The target is a DUF4440 domain-containing protein from Pseudomonas: MKLKTGLACAALMLLTACGTFKPKSDDQIVTDRGEQRLQALKQGDYEKAYSFMSPTYRATSSLDRFKATVGRGAAMMQDYKVGEAKCEVDTCTLQVSANYHFLDKGARVPTKPMTVPRTNLERWIKVDGDWWFVKID

The starting nanobody, numbered sequentially along its chain, is: EVQLVESGGGLVQPGGSLRLSCAASGGSSDYLMMGWFRQAPGKEREFVAAIFYSGRSTAYADSVKGRFTISADNSKNTAYLQMNSLKPEDTAVYYCAKVYSGNRFDWGQGTLVTVSS

Predicted complex (target, then binder):
Amino acid sequence: MKLKTGLACAALMLLTACGTFKPKSDDQIVTDRGEQRLQALKQGDYEKAYSFMSPTYRATSSLDRFKATVGRGAAMMQDYKVGEAKCEVDTCTLQVSANYHFLDKGARVPTKPMTVPRTNLERWIKVDGDWWFVKID
Amino acid sequence: EVQLVESGGGLVQPGGSLRLSCAASGGSSDYLMMGWFRQAPGKEREFVAAIFYSGRSTAYADSVKGRFTISADNSKNTAYLQMNSLKPEDTAVYYCAKVYSGNRFDWGQGTLVTVSS
Repeated sequence: MKLKTGLACAALMLLTACGTFKPKSDDQIVTDRGEQRLQALKQGDYEKAYSFMSPTYRATSSLDRFKATVGRGAAMMQDYKVGEAKCEVDTCTLQVSANYHFLDKGARVPTKPMTVPRTNLERWIKVDGDWWFVKID
Repeated sequence: EVQLVESGGGLVQPGGSLRLSCAASGGSSDYLMMGWFRQAPGKEREFVAAIFYSGRSTAYADSVKGRFTISADNSKNTAYLQMNSLKPEDTAVYYCAKVYSGNRFDWGQGTLVTVSS
């Protein structure tokens, strides 16, 4: 019985360790993945940013098309701040605050660079246990 | 190409109101936002208000918050700027713009707003 007592102590230590590795909630998973996607966009790592798109999107839209659409829009955003995720079963909405920087380099009149704040609502979906970015609402 | 036509400018007393309209014809529906900008004599053109195509969120320069309201009718490709509690400092030529991803702008020709006694 001493070996079983030692095993119970090891099991308790393992349970304590498992307790410290408590699985993230869907809200936290989406918040974390949302942050990672935005950092990839900020760094110009469009392959990584593309990998957060849903499997259906990636099956129907190439990386080159993604760069030409989402990538160009993302290059105008700065100062990302990921807000709260609101999740219901297989769908989350993630708030993302950003500053859009506008500069018309071809302006015929002197024009100040502009900073326009915006809060985006990102839609995320769960497919086969994994969370994927769909679009900004 | 796209054509933007502003209207509704004029002379108004301090504390008065004006409503600007910007009708856009042509151009892509893939624009990021429609916005209002203004240029006072001797100054650079500056941001006033914007409405984003997606989500209909709005943004304002600090100097106009609470006094100006931007709106849009996407079916008419038209943006509006309701300007209340006008001050002499609001005197400027007001420009409408469509702004696309990649910092491409389509500008209107402007409409003059004068706020004076």

Every structure and outcome here is predicted by computer, not measured.

Trial 1. Is M33I/S54D/F105P a gain or a loss for predicted binding, relative to the starting design?

Result: Seemingly a loss. Originally, binder Met33 and Phe105 both touch target Phe102, and Ser54's backbone hydrogen-bonds to target Arg118. The variant cannot be placed reliably, so its contacts offer no explanation.

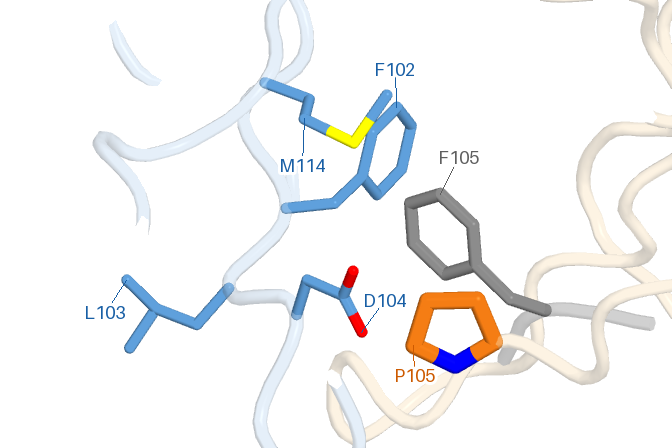
F105P beside target Phe102, Asp104 and Met114, with the old side chain gray, the new one orange and the target blue. Each close-up shows one of several predicted models, with close polar atoms joined by dashes; the description keeps to bonds found in a majority of the models.

Trial 2. Does F52S/N103H/F105Y improve predicted binding over the running best?

Result: No, it declines sharply, with no dependable pose. Binder Phe52 originally rests against target Tyr100, Val116 and Arg118, while Asn103 and Phe105 in CDR3 meet target Phe102. Serine probably gives up much of Phe52's packing, though any of the three changes could contribute.

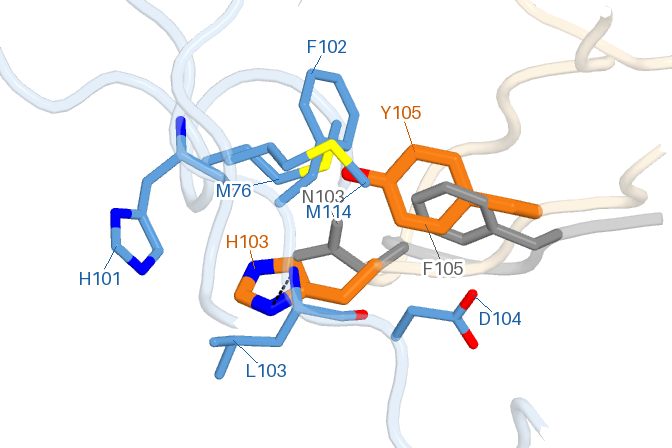
N103H/F105Y near target Phe102, Leu103 and Asp104.

Trial 3. Claim: F52L/S54T/S57G is a better predicted binder than the running best. Agree or disagree?

Result: Disagree; it is predicted to bind far worse. All three original CDR2 residues contact target Arg118. The new pose is uncertain, but removing a ring and Ser57's hydrogen-bonding hydroxyl may loosen that hold.

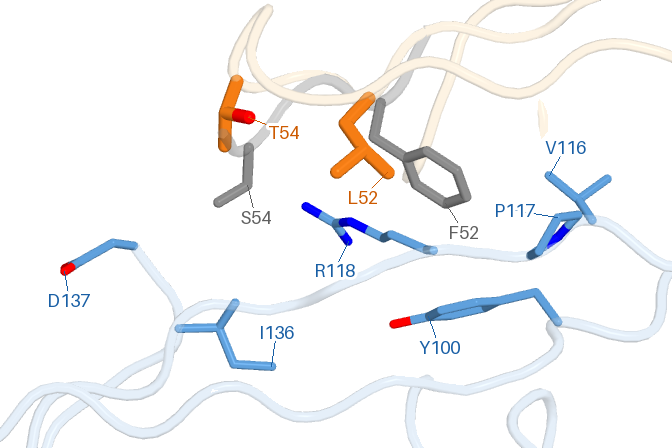
F52L/S54T laid onto the earlier pose, near target Val116 and Arg118.

Trial 4. Is G55Y/S57Y/N103W a predicted gain or loss?

Result: Seemingly a large loss, with no trustworthy pose. Binder Gly55 originally grazes target Arg118, Ser57 hydrogen-bonds to it, and Asn103 bonds to target Leu103's backbone. Three bulky rings may crowd these sites.

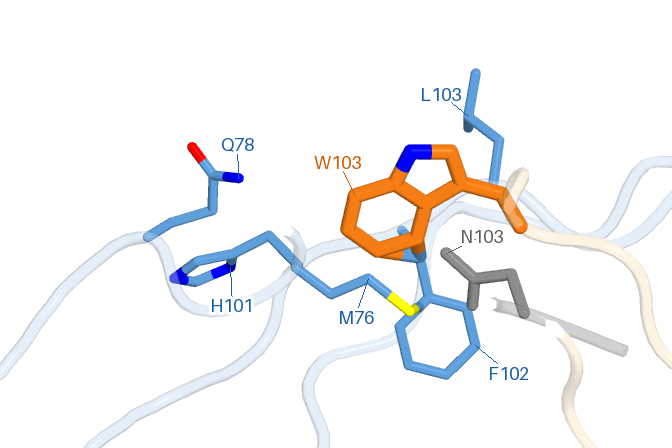
N103W near target Met76, Phe102 and Leu103.

Trial 5. Does L32F/G55D/F105P improve modelled binding?

Result: Yes, greatly, and it becomes the running best. In a shifted pose, binder Phe32 keeps leucine's contacts with target Met76, Tyr100 and Phe102 and adds Gly73. Binder Asp55 forms a salt bridge with target Arg118, while Pro105 retains only target Phe102. Fuller packing and charge pairing plausibly help, but no change is isolated.

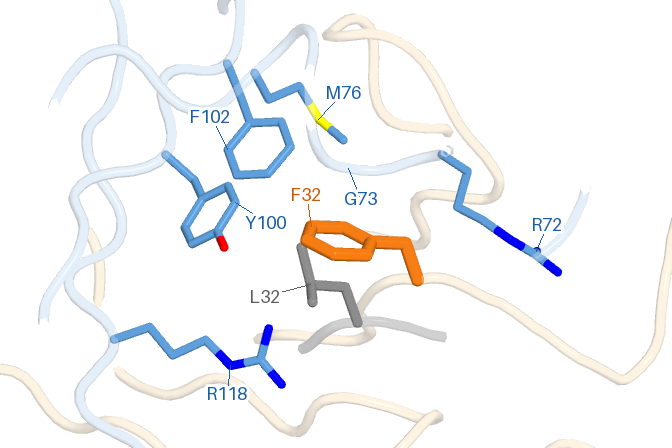
L32F among target Gly73, Met76, Tyr100 and Phe102.

Trial 6. Claim: F32W/F52L/Y100D is expected to bind better than the running best. Agree or disagree?

Result: Disagree; it is expected to bind much worse and has no reliable placement. Tryptophan may overfill binder Phe32's site, while the other changes remove rings lying against target Arg118 and Arg72.

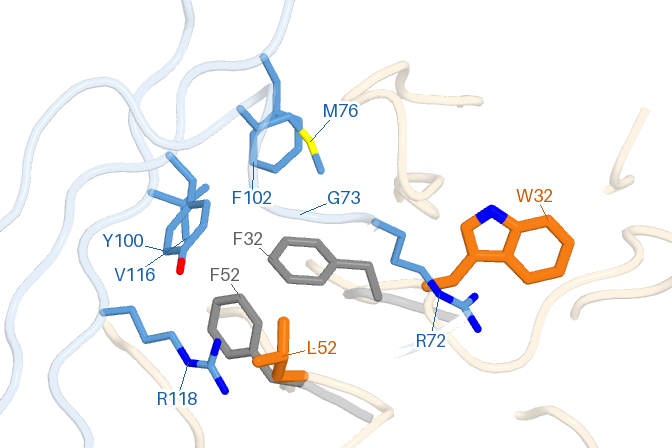
F32W/F52L laid onto the earlier pose, near target Met76, Tyr100 and Arg118.

Trial 7. Is D55E/S57G/Y100R a gain or a loss for computed binding?

Result: Seemingly a large loss. Binder Glu55 keeps the salt bridge to target Arg118, which position 57 still only brushes. Binder Arg100 loses tyrosine's packing against target Arg72 and merely skims Met76. Repulsion between arginines could add to the damage.

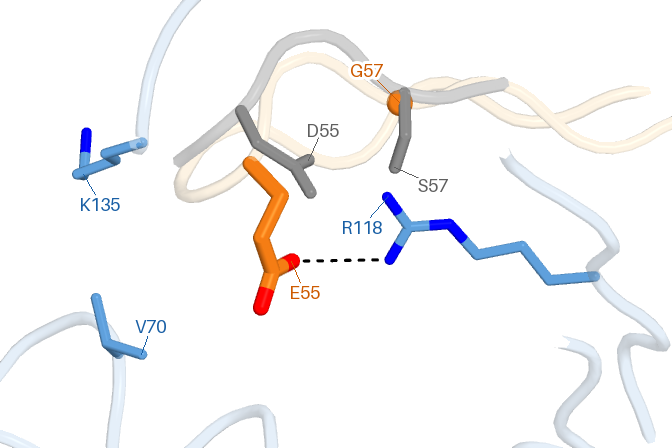
D55E/S57G near target Arg118 and Lys135, with the old binder laid onto the new pose.

Trial 8. Does S54D/S101D/G102A improve predicted binding?

Result: Yes, and all three changes carry forward. Binder Asp54 turns a glancing contact into a second salt bridge with target Arg118, and Asp101 lies against target Arg72 as serine does. Binder Ala102 reaches target Met76 and takes over binder Asn103's backbone bond to target Leu103. Added negative charge probably suits these arginines.

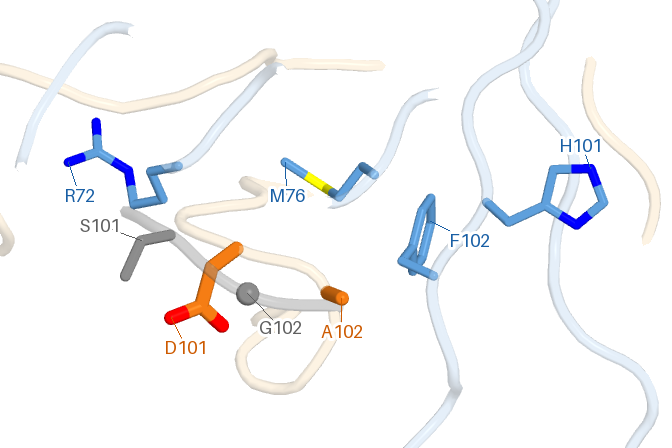
S101D/G102A near target Arg72, Met76 and Phe102.

Trial 9. Claim: F52E/D55T/V99Y beats the running best in predicted binding. Agree or disagree?

Result: Disagree; it fares far worse, and its pose is unresolved. The changes remove binder Phe52's ring and Asp55's charge from target Arg118, and enlarge Val99 beside target Phe102. Glutamate at 52 apparently cannot compensate.

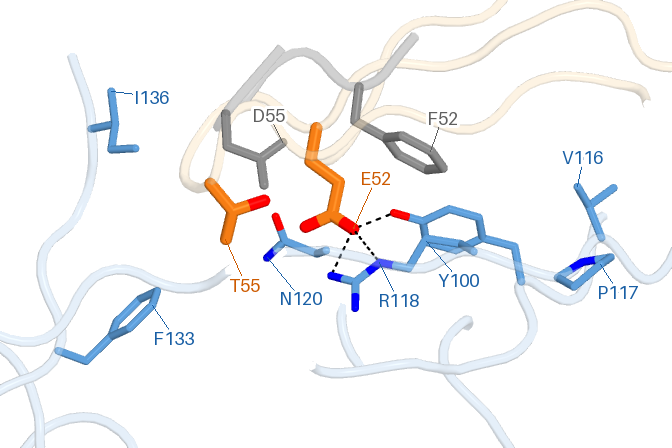
F52E/D55T near target Val116, Arg118 and Asn120.

Trial 10. Is M33I/S57Y/Y100T a predicted gain or loss?

Result: Seemingly a loss. Binder Ile33 adds contact with target Phe102, and Tyr57 trades a hydrogen bond to target Arg118 for packing and a bond to Thr119's backbone. However, binder Thr100 nearly lets go of target Arg72, and binder Asp54 loses its salt bridge. Weaker engagement of both arginines may outweigh the additions.

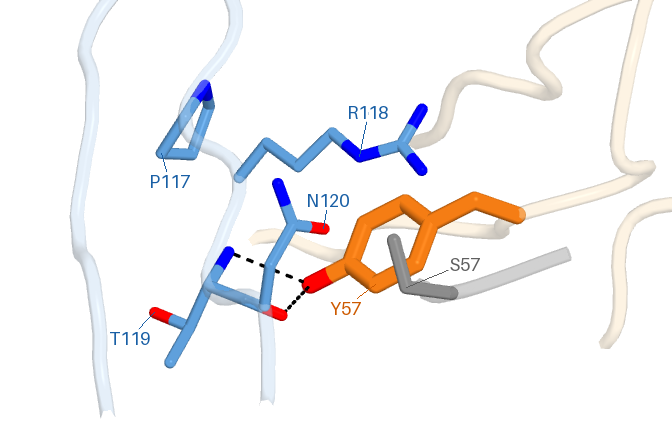
S57Y beside target Arg118 and Thr119.

Trial 11. Does F32L/M33T/F52L improve modelled binding?

Result: No, it falls steeply, leaving no credible pose. All three binder side chains shrink, probably thinning the packing against target Gly73, Met76, Tyr100, Val116 and Arg118.

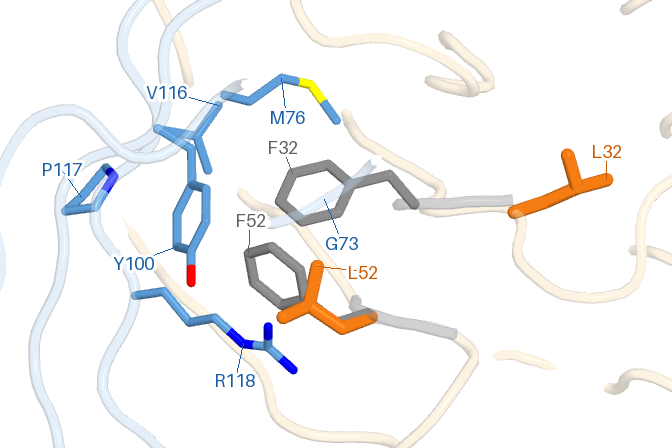
F32L/F52L laid onto the earlier pose, near target Met76, Tyr100 and Arg118.

Trial 12. Claim: Y31V/M33R/T58N is a better predicted binder. Agree or disagree?

Result: Disagree; the prediction is far worse, with no settled pose. Binder Tyr31 and Thr58 have little or no target contact in the running best, whereas Met33 leans on target Val116. Placing a charge against that hydrophobic residue is a likely problem.

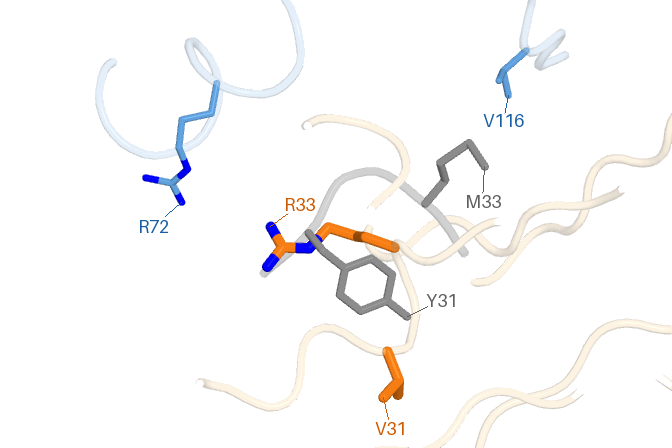
Y31V/M33R near target Arg72 and Val116.

Trial 13. Is M33I/M34T/F52Y a gain or a loss for predicted binding?

Result: Seemingly a gain, making it the running best. Where binder Phe52 packs only against target Arg118, Tyr52 also reaches target Tyr100, Val116 and Pro117, hydrogen-bonding to the backbone of the last two. Binder Ile33 keeps target Val116, and position 34 makes no lasting contact. The added hydroxyl is a plausible, though unisolated, cause.

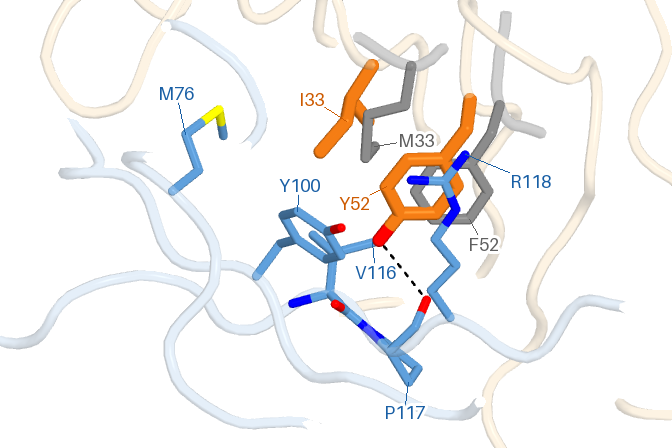
M33I/F52Y near target Tyr100, Val116, Pro117 and Arg118.

Trial 14. Does D30E/F32W/Y100G improve computed binding?

Result: No, it declines greatly. Binder Asp30 and Tyr100 hold target Arg72 through a salt bridge, backbone bonds and packing, but neither replacement keeps a stable contact. Binder Trp32 exchanges target Met76 for Arg72 and Phe102 as the pose moves. Losing the polar grip on Arg72 probably matters.

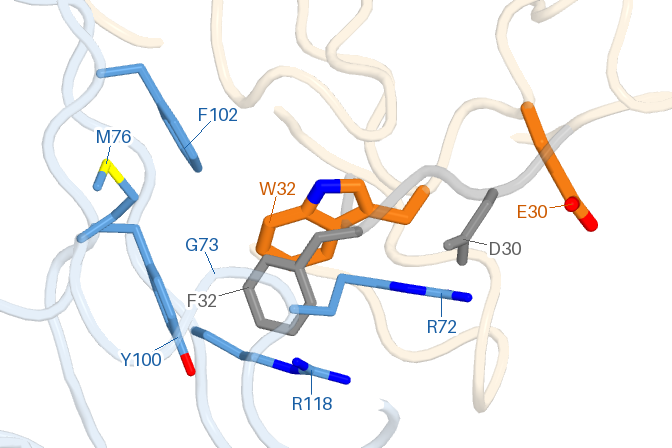
D30E/F32W near target Arg72, Met76 and Phe102.

Trial 15. Claim: Y52F/S57T/Y100H is predicted to bind better than the running best. Agree or disagree?

Result: Disagree; it is about equal, so the running best stands. Binder Phe52 loses tyrosine's hydrogen bonds, while Thr57 keeps the bond to target Arg118 and adds Asn120. Binder His100 retains the backbone bond to target Arg72 but not the packing. Either these effects offset each other, or the lost contacts matter little.

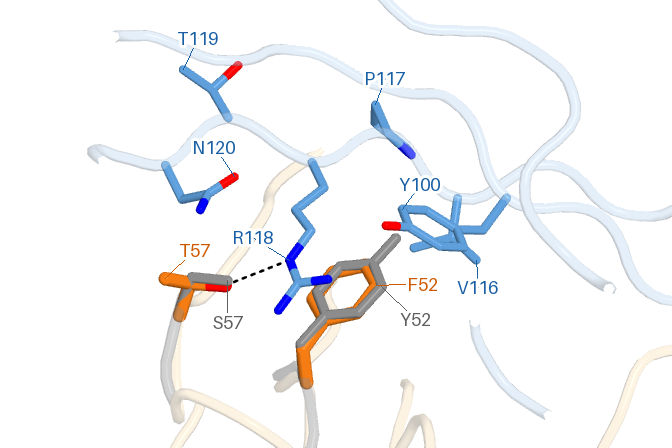
Y52F/S57T near target Val116, Arg118 and Asn120.

The overall best comes from trial 13, carries L32F/M33I/M34T/F52Y/S54D/G55D/S101D/G102A/F105P, and is predicted to bind far better than the start: EVQLVESGGGLVQPGGSLRLSCAASGGSSDYFITGWFRQAPGKEREFVAAIYYDDRSTAYADSVKGRFTISADNSKNTAYLQMNSLKPEDTAVYYCAKVYDANRPDWGQGTLVTVSS

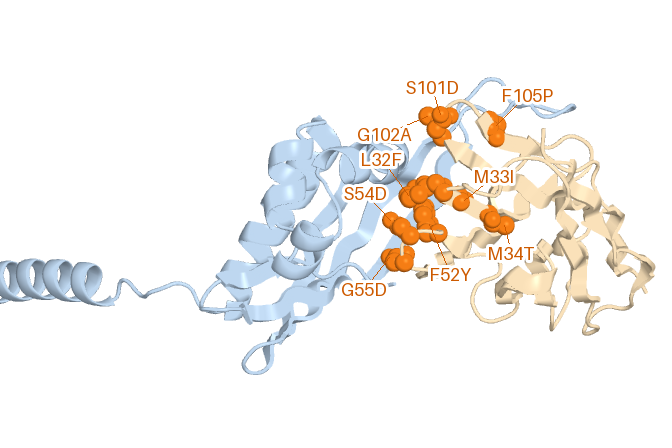
The final complex, with the target pale blue, the binder pale orange and side chains that differ from the start as orange spheres.

The predictions favor a binder that engages two target arginines and covers the nearby hydrophobic surface. Target Arg118 takes acidic side chains at binder 54 and 55, with a small hydroxyl at 57. Target Arg72 takes binder Asp30, Asp101 and a ring at 100, either tyrosine or histidine.

For packing, they favor phenylalanine at binder 32 against target Gly73, Met76 and Tyr100, a hydrophobic residue at 33 against target Val116, and tyrosine or phenylalanine at 52 along the same strand. Binder Phe37, Val99, Pro105 and Trp107 surround target Phe102, while binder Ala102 pairs its backbone with target Leu103.

They disfavor variants that lose the ring at binder 52 or 100, put tryptophan at 32, make 33 polar or charged, or put glycine or tyrosine at 57. Because the changes come in groups, these preferences remain inferences: M33I, S54D and F105P lose together, yet all appear in the best design.